Engineer: The target is an XRE family transcriptional regulator from Cyanophyceae, possibly one domain of it: MMSTHTLINLEQPKVGQLIRALRQEMQLTQEQFAGMVGVVFTTVNRWEKGHANPSPMALKIIAMKLDELGEKGRDLREKYDS

The starting binder is an antibody Fv: VH: EVQLVQSGAEVKKPGSSVKVSCKASGGTFGSYLESWVRQAPGQGLEWMGVILSIEGGTNYAQKFQGRVTITADESTSTAYMELSSLRSEDTAVYYCARQIFDNDGDESVIYWGQGTLVTVSS VL: NFMLTQPHSVSESPGKTVTISCTRSSGNTGDPDFQWYQQRPGSAPTTVIYDNNKRASGVPDRFSGSIDSSSNSASLTISGLKTEDEADYYCQSWDYDNRYAVFGGGTKLTVL

Computed backbone of the complex, before any changes:
């Protein structure tokens, strides 16, 4: 089983930018993305604006969604996770 | 432009309840966060509680816990605040304030209702 | 929960600039998220600034908001003061983890 990249060390503003890019690639509103991750929509809003950091659990779900996108998810990680 | 229109002024006796409505017009379909805020004569703004559009989830200030209930009827774009066991110190103007988010969360404009005077006297 | 502290009153002459401060007490500092409301006598509040520094629709560009994360504070700055700016001004911030709004005590601005 291959290790997956963790996002635990990715800081603002880049983690918020990555989240927004992922959400837009999935064609979801902030409310829909919030439901997918298990948070209220205002939490996603604050992540994307750089006003709050995602929890470790949220980062794991986000990483899983990036992996599900395959090459597109890898491209997003390369763009935002230096 | 979104407008919030609240129900009219009310005069209540101590021990009764009041239910104030707040209707949004102007046709926005964003996610929202709506606070209810009151202002006693000559005083500042006091937050009472909030309702979120997603699951209708609510949270109330501890001072009002057990006496306040905030609900929403999405079919009529109307929210309600009910305050029970009224006392004279509940005399205030009651406001709804709705923060409406667009789909990408780039704009999160906050609109205020005109206020509803509730007078509690024997 | 945290508290927001504003000066009780400020005053300044027409045409000048005033800054109203809003200091958040200590605690978990997450990123600040400040709103500013104007309330003229006998009227409902209206939004001047949201999301720290964005002007609400119709608000003149002489109103500006700023934050200072190192001092855990926000400021409302009004330049080119006009007599119509005389009002009470409230800052507000969200505690999103607890879904709780906190209001400052308000600042009465007098324009003389």
């Amino acid at each position: 089983m291959m290790s997956t990249h963790t996002l635990i060390n990715l800081e603002q503003p880049k983690v918020g930018q990555l989240i927004r890019a992922l959400r837009q690639e999935m064609q979801l509103t902030q409310e829909q993305f919030a439901g997918m991750v298990g948070v209220v929509f205002t939490t996603v809003n604050r992540w994307e604006k750089g006003h709050a950091n995602p929890s470790p659990m949220a980062l794991k779900i986000i990483a899983m969604k990036l992996d599900e996108l395959g090459e597109k998810g890898r491209d997003l990680r390369e763009k935002y996770d230096s | 432009e979104v407008q919030l229109v609240q129900s009219g002024a009310e005069v209540k006796k101590p021990g009764s309840s009041v239910k104030v409505s707040c209707k949004a017009s102007g046709g926005t379909f964003g996610s929202y966060l709506e606070s209810w805020v009151r202002q006693a004569p000559g005083q500042g703004l006091e937050w009472m509680g909030v309702i979120l559009s997603i699951e209708g989830g609510t949270n109330y200030a501890q001072k009002f816990q057990g006496r306040v209930t905030i609900t929403a009827d999405e079919s009529t774009s109307t929210a309600y605040m009910e305050l029970s066991s009224l006392r004279s110190e509940d005399t205030a103007v009651y406001y709804c304030a709705r923060q409406i988010f667009d789909n990408d969360g780039d704009e999160s404009v906050i609109y205020w209702g005109q206020g509803t005077l509730v007078t509690v006297s024997s | 929960n945290f508290m927001l502290t504003q000066p009780h009153s400020v005053s300044e002459s027409p045409g000048k600039t005033v800054t109203i401060s809003c200091t958040r007490s200590s605690g978990n500092t997450g990123d600040p998220d400040f709103q500013w409301y104007q309330q003229r006598p006998g009227s409902a509040p209206t939004t001047v600034i949201y999301d720290n520094n964005k002007r609400a629709s119709g608000v003149p560009d002489r109103f500006s908001g700023s934050i200072d994360s190192s001092s855990n504070s926000a400021s409302l700055t009004i330049s080119g003061l006009k007599t119509e700016d005389e009002a009470d001004y409230y800052c507000q911030s969200w505690d999103y983890d607890n879904r709780y709004a906190v209001f400052g005590g308000g600042t009465k601005l007098t324009v003389l």

Where does it sit?

Analyst: Against a largely helical surface, with basic R20, R23, R46 and K49, acidic E31, and V40, F41, T42 and H51 available for packing. Antibody residues are marked heavy or light; unmarked ones are the target's. Numbering runs sequentially along each chain. All structures and outcomes here are computed, not measured.

Engineer: True or false: heavy N103H+G105D + light D31W is predicted to bind about as well as the start.

Analyst: False; it is predicted to bind worse. In CDR-H3, heavy N103 originally rests on T29 and pairs backbones with Q30, while the heavy G105 backbone hydrogen-bonds to N45. Light D31, in CDR-L1, lies against H51. The variant has no reliable placement, so contacts cannot identify the cause.

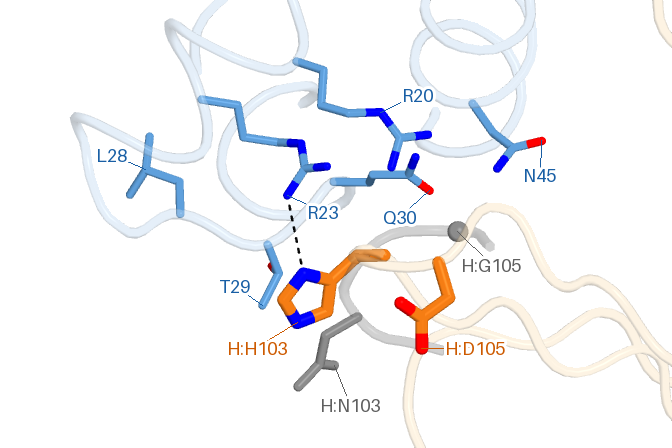
Heavy N103H+G105D near T29, Q30 and N45, with old side chains gray, new ones orange and target residues blue. The close-ups each come from a single predicted structure, whose polar contacts are dashed; the text counts only contacts that most of the models share.

Engineer: After heavy N103D + light D33A, does predicted binding go down?

Analyst: No, it stays level. Heavy D103, shaped much like asparagine, keeps the T29 and Q30 contacts. Light A33 in CDR-L1 settles against H51, which the aspartate only grazed, and light D51 gains a hydrogen bond to that histidine. The start remains the current lead.

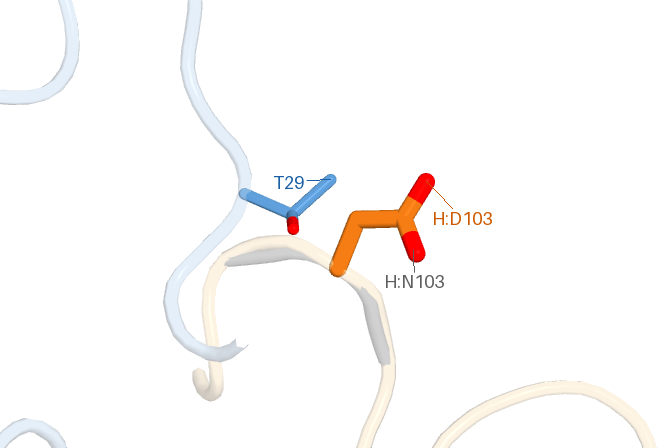
Heavy N103D beside target T29.

Engineer: Is heavy I54G + light R99E expected to bind worse?

Analyst: No, better, and it becomes the current lead. Light R99 in CDR-L3 has no stable partner, whereas glutamate forms a salt bridge with R46. Glycine at heavy 54, in CDR-H2, gives up most of the packing on E31, and K49 trades its bridge with light D51 for one with heavy E107. Removing a positive charge near R46 may help, but neither swap is isolated.

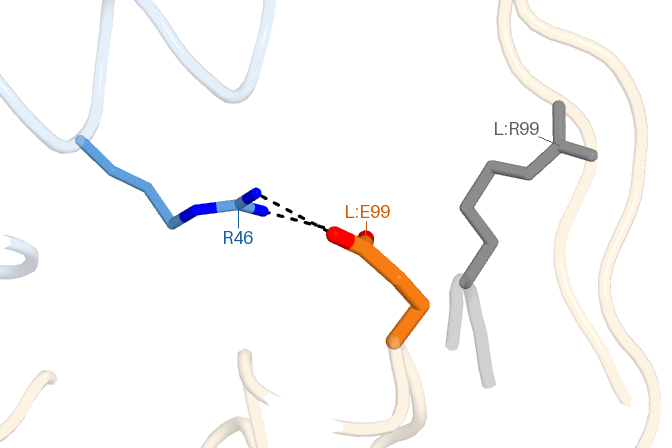
Light R99E beside target R46.

Engineer: Does heavy L52K+D104N weaken predicted binding?

Analyst: Yes. Heavy L52 in CDR-H2 covers V40, F41 and T42; lysine lets go of V40. Heavy N104 in CDR-H3 keeps its backbone hydrogen bonds to R20 and R23 but, being neutral, loses the R23 salt bridge. Heavy N103 also leaves T29 and Q30. Either swap could be responsible.

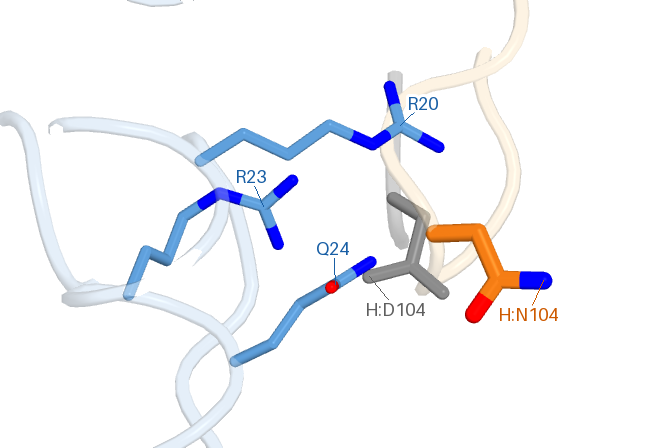
Heavy D104N with target R20, R23 and Q24.

Engineer: Rank heavy D104N + light E99I against the current lead.

Analyst: The current lead is predicted to bind more strongly. Heavy N104 gains a hydrogen bond to Q24 but loses its hold on R23. Light I99 abandons R46 and only brushes V40 and T42. Losing acidic partners for both arginines plausibly outweighs the gains.

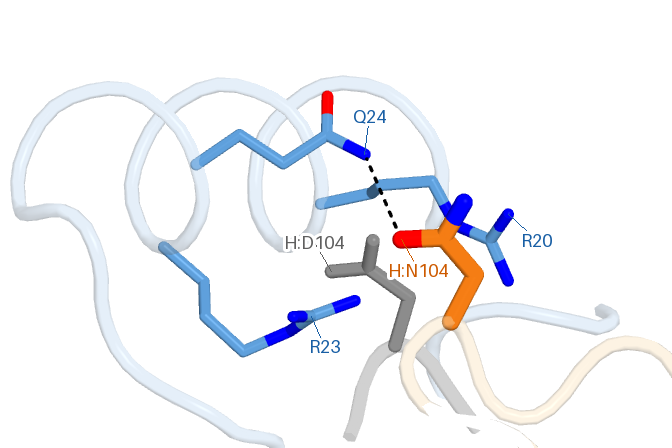
Heavy D104N near target R20, R23 and Q24.

Engineer: Would heavy S31M + light D31N+D33T make the binder better?

Analyst: Probably not; the prediction is worse. Heavy S31 in CDR-H1 hydrogen-bonds to E31 and touches F41; methionine touches both but lacks the hydroxyl for that bond, a possible cost. Light N31 still bonds to G50 and H51, although its side chain now takes over the G50 link from its backbone. Light T33 leans on H51 as the aspartate does.

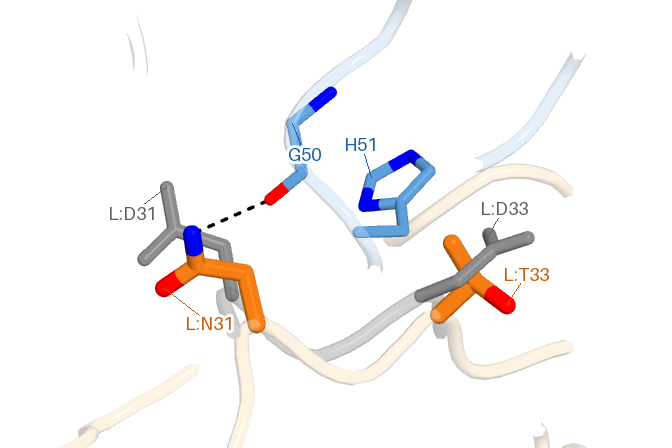
Light D31N+D33T beside target G50 and H51.

Engineer: True or false: heavy S53R+D104S + light N52R matches the current lead in predicted binding.

Analyst: False; it is modelled as weaker. Both arginines firm up glancing contacts: heavy R53 in CDR-H2 bridges to E31, and light R52 in CDR-L2 lies against H51. But heavy S104 loses the R23 salt bridge and the R20 backbone bond, and heavy N103 releases T29 and Q30. The new contacts apparently cannot compensate for a loosened CDR-H3.

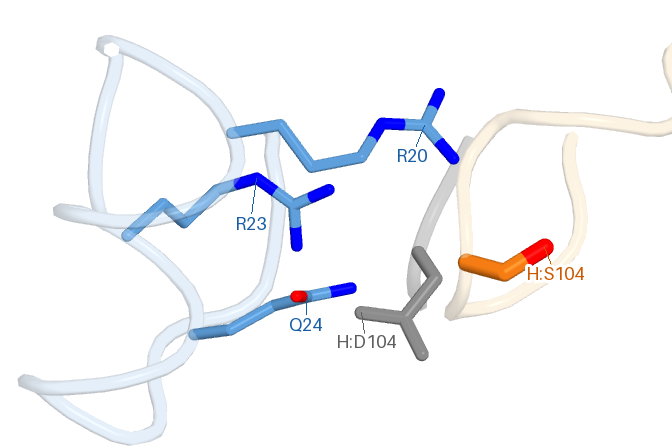
Heavy D104S with target R20, R23 and Q24.

Engineer: With heavy L33I + light E99N, does predicted binding drop?

Analyst: No, it holds level, and the current lead stays. In CDR-H1, heavy I33 packs against T42, which leucine only skims. Light N99 loses the R46 salt bridge and hardly reaches T42. Either that bridge is dispensable or the gains, including a heavy S53 hydrogen bond to E31, offset it.

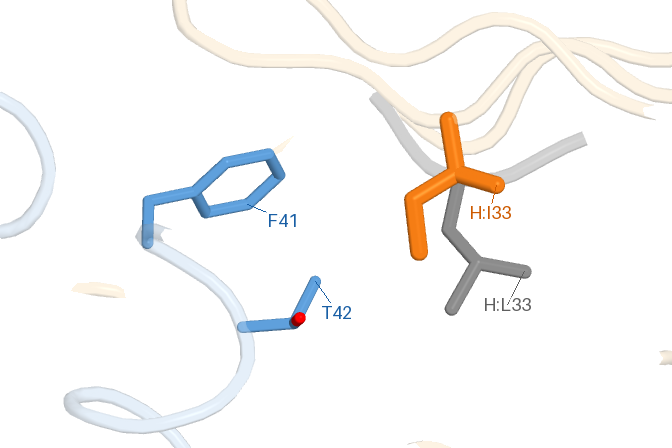
Heavy L33I beside target F41 and T42.

Engineer: Is light D31S+E99D expected to bind worse?

Analyst: No, about equally, so neither swap is kept. Light D99, shorter but still acidic, preserves the R46 bridge. Light S31 retains the backbone bonds to G50 and H51 and adds hydroxyl bonds to both. Such bonds may bring little when they merely replace bonds to water.

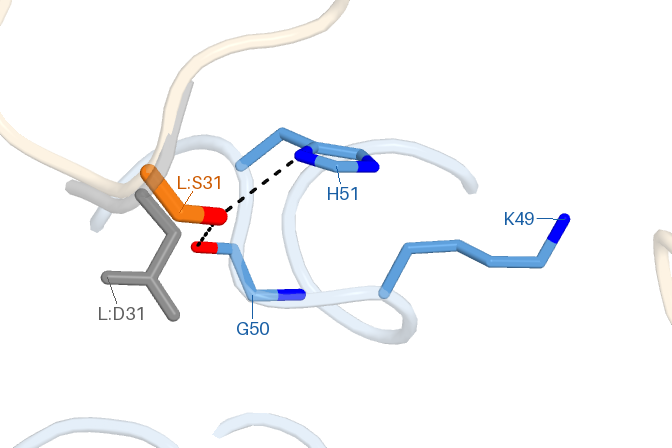
Light D31S with target K49, G50 and H51.

Engineer: Does heavy L52Y+N103E + light D31S make a weaker binder in the predictions?

Analyst: No, predicted binding is about unchanged, and the current lead stands. Heavy Y52 keeps V40 and T42 but loses F41, the longer heavy E103 leaves T29 and Q30, and light S31 keeps H51 but not G50. Even the bridge from heavy D104 to R23 disappears. The contacts do not explain this tolerance.

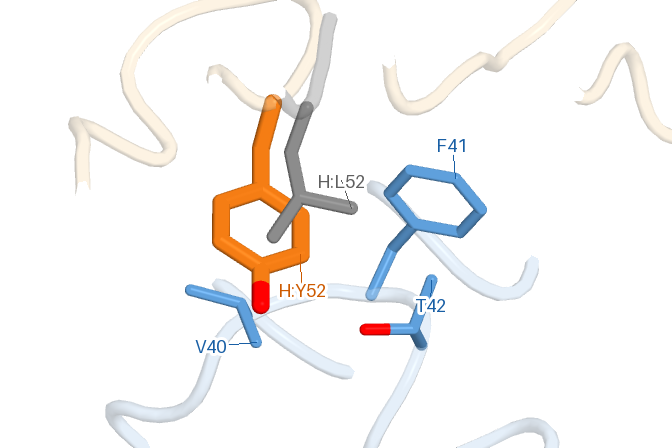
Heavy L52Y near target V40, F41 and T42.

Engineer: Which ranks higher, heavy Y32H+G105L + light D31Y or the current lead?

Analyst: The current lead has the stronger predicted binding. Leucine at heavy 105 loses glycine's backbone bonds to N45 and K49, perhaps because the loop cannot fit a side chain there. Heavy 32 in CDR-H1 stays peripheral. Light Y31 exchanges the bonds to G50 and H51 for packing on H51 and a backbone bond to R46. The whole antibody also shifts, blurring the cause.

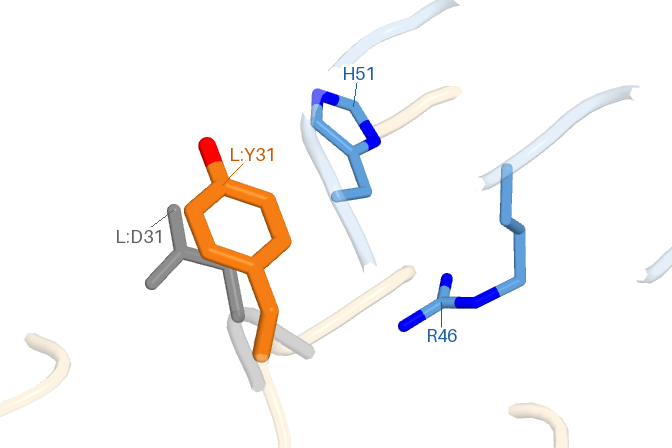
Light D31Y near target R46 and H51, with the old binder laid onto the new pose.

Engineer: Would heavy S31T+L52I + light E99L be an improvement?

Analyst: Probably not; it is predicted to be worse. Heavy T31 retains a hydroxyl and serine's contacts with E31 and F41. Heavy I52, branched nearer the backbone, holds F41 but loses V40 and T42. Light L99 drops the R46 bridge and finds no replacement. An unpartnered hydrophobic side chain there may be a liability.

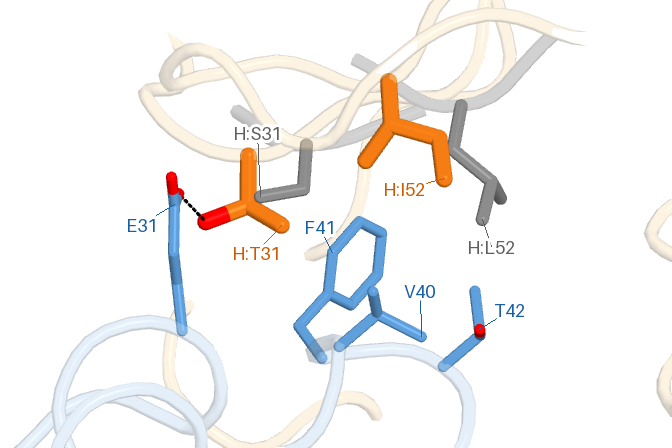
Heavy S31T+L52I with target E31, V40, F41 and T42.

Engineer: True or false: heavy D104P + light Y96Q and the current lead are predicted to bind about equally.

Analyst: False; predicted binding is far worse, with no dependable pose. In the current lead, heavy D104 engages R20 and R23, and light Y96 in CDR-L3 lies against R46 and H51. Proline removes the charge and constrains the backbone, while glutamine removes the aromatic ring. Either could matter.

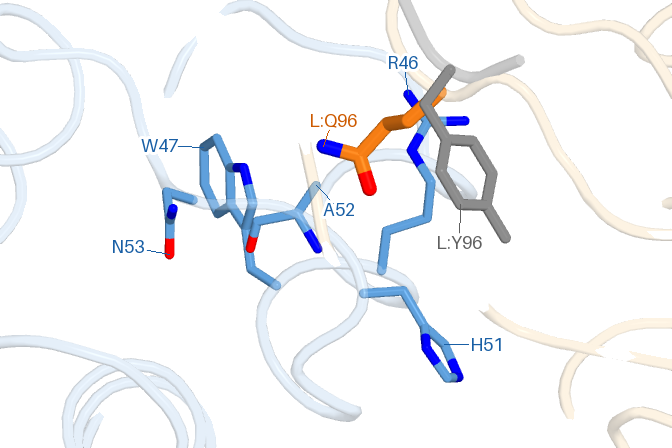
Light Y96Q near target R46, W47 and H51, with the variant laid onto the earlier design's pose.

Engineer: After heavy G56M+G105H + light E99W, does predicted binding fall?

Analyst: Yes, sharply. Beforehand, heavy G56 in CDR-H2 grazes V40, heavy G105 bonds to N45 and K49, and light E99 bridges to R46. All three swaps add bulk, so crowding is plausible, but the variant's placement is too uncertain to tell.

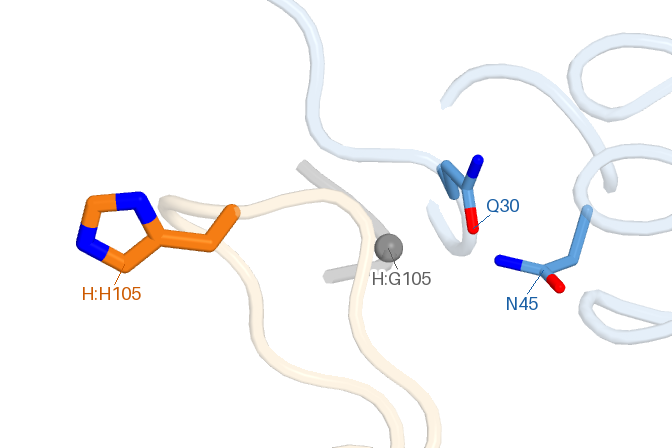
Heavy G105H near target Q30 and N45, with the variant laid onto the earlier design's pose.

Engineer: Is heavy G105D + light E99N expected to bind worse?

Analyst: Yes, worse. Heavy D105 loses the N45 and K49 bonds and scarcely meets R20, while neighbouring heavy D104 comes off R23. Light N99 loses R46, but that swap is tolerated alongside heavy L33I, which makes the missing glycine the likelier cause.

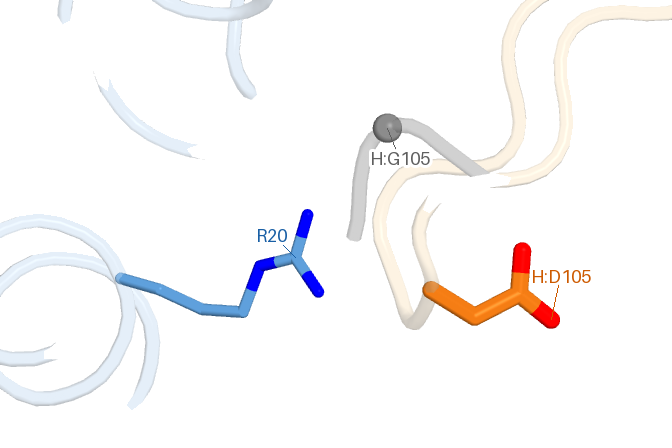
Heavy G105D near target R20, with the old binder laid onto the new pose.

Engineer: Does heavy L52I+N103D + light E99Q weaken predicted binding?

Analyst: No, predicted binding strengthens, and this design becomes the current lead. Heavy D103 keeps T29 and Q30, heavy I52 retains only F41, and light Q99 gives up R46 and just brushes V40. Elsewhere, heavy D104 bridges to R20, heavy S53 bonds to E31 and heavy L33 meets T42. A more acidic CDR-H3 may suit the nearby arginines, yet heavy N103D brings no gain alongside light D33A, so the credit belongs to the combination.

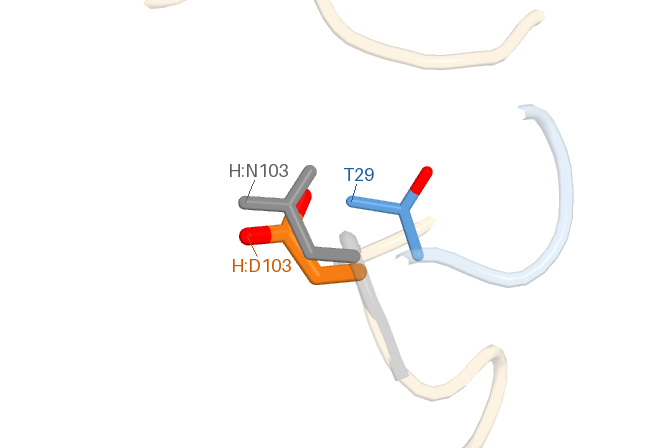
Heavy N103D next to target T29.

Engineer: Rank heavy E55R + light D31W against the current lead.

Analyst: The variant is predicted to be stronger, and both swaps carry forward. Light D31 by now only skims R46; tryptophan both packs against H51 and hydrogen-bonds to it. Heavy 55 in CDR-H2 has no lasting contact either way, and heavy D104 loses its R20 bridge. The broad ring is the visible explanation, though the charge reversal could act at a distance.

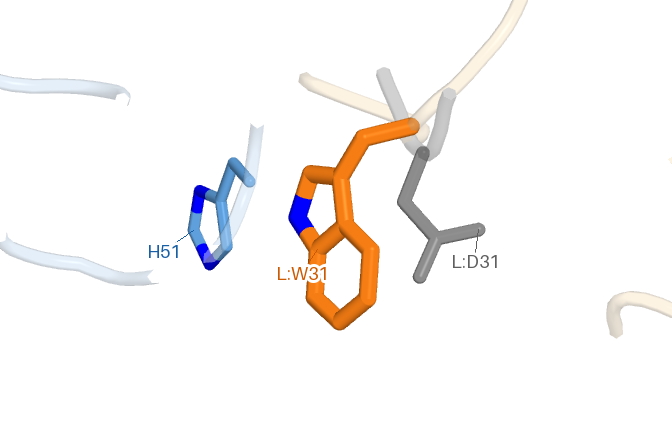
Light D31W beside target H51.

Engineer: Would heavy D103Y+G105H make the binder better?

Analyst: Probably not; it is modelled as worse. Heavy Y103 touches Q30 and makes a backbone bond to R20, but forfeits T29 and the backbone pairing with Q30. Heavy H105 loses N45, and heavy D104 between them loses its backbone bonds to R20 and Q30. The rings seem to pull this loop out of position.

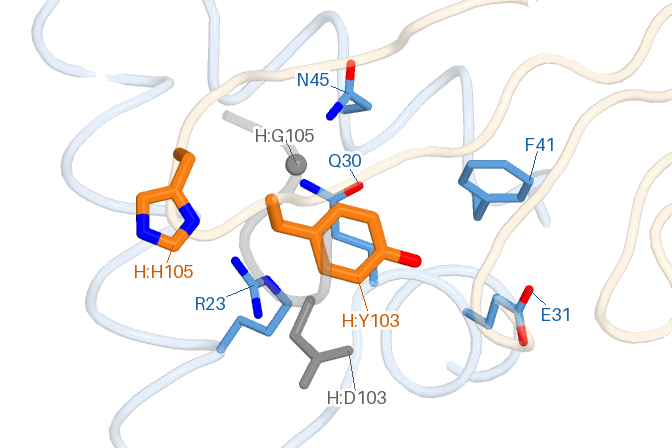
Heavy D103Y+G105H near target R23, Q30 and N45, with the old binder laid onto the new pose.

Engineer: Which design ranks best overall?

Analyst: Heavy L52I+I54G+E55R+N103D + light D31W+R99Q. It is predicted to bind far better than the start, with moderate confidence in the interface. Its sequence is: VH: EVQLVQSGAEVKKPGSSVKVSCKASGGTFGSYLESWVRQAPGQGLEWMGVIISGRGGTNYAQKFQGRVTITADESTSTAYMELSSLRSEDTAVYYCARQIFDDDGDESVIYWGQGTLVTVSS VL: NFMLTQPHSVSESPGKTVTISCTRSSGNTGWPDFQWYQQRPGSAPTTVIYDNNKRASGVPDRFSGSIDSSSNSASLTISGLKTEDEADYYCQSWDYDNQYAVFGGGTKLTVL

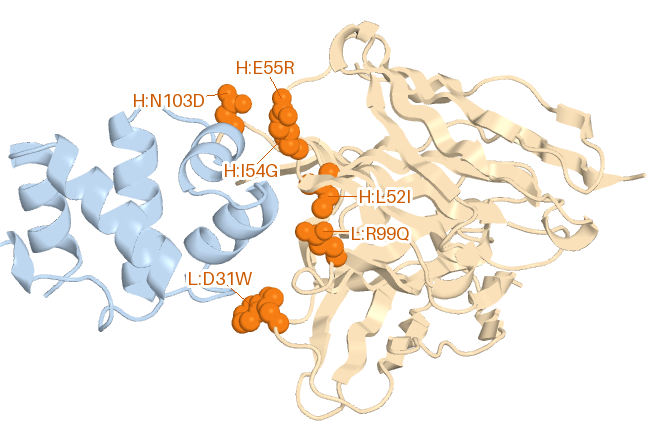
The final complex, with the target pale blue, the binder pale orange and side chains that differ from the start as orange spheres.

Engineer: What does this target want from a binder?

Analyst: The predictions favor a compact, acidic CDR-H3: aspartate at heavy 103 pairing backbones with Q30, aspartates at heavy 104 and 106 facing R23 and R20, and glycine at heavy 105 beside N45. Around F41 and T42 they favor hydrophobic heavy L33, I52 and F101. For E31 they favor small hydrogen-bonding partners: heavy S31, heavy S53 and the backbone of heavy G54.

On the other chain, the favored arrangement puts aromatic light W31 on H51 and light Y96 on T42 and R46, with acidic light D51 and D97 bridging to K49 and R46. Light 99 can be acidic or neutral and polar.

The predictions argue against replacing heavy D104 or G105, or putting a hydrophobic residue at light 99. Every design that does so ranks lower, though each also carries other swaps.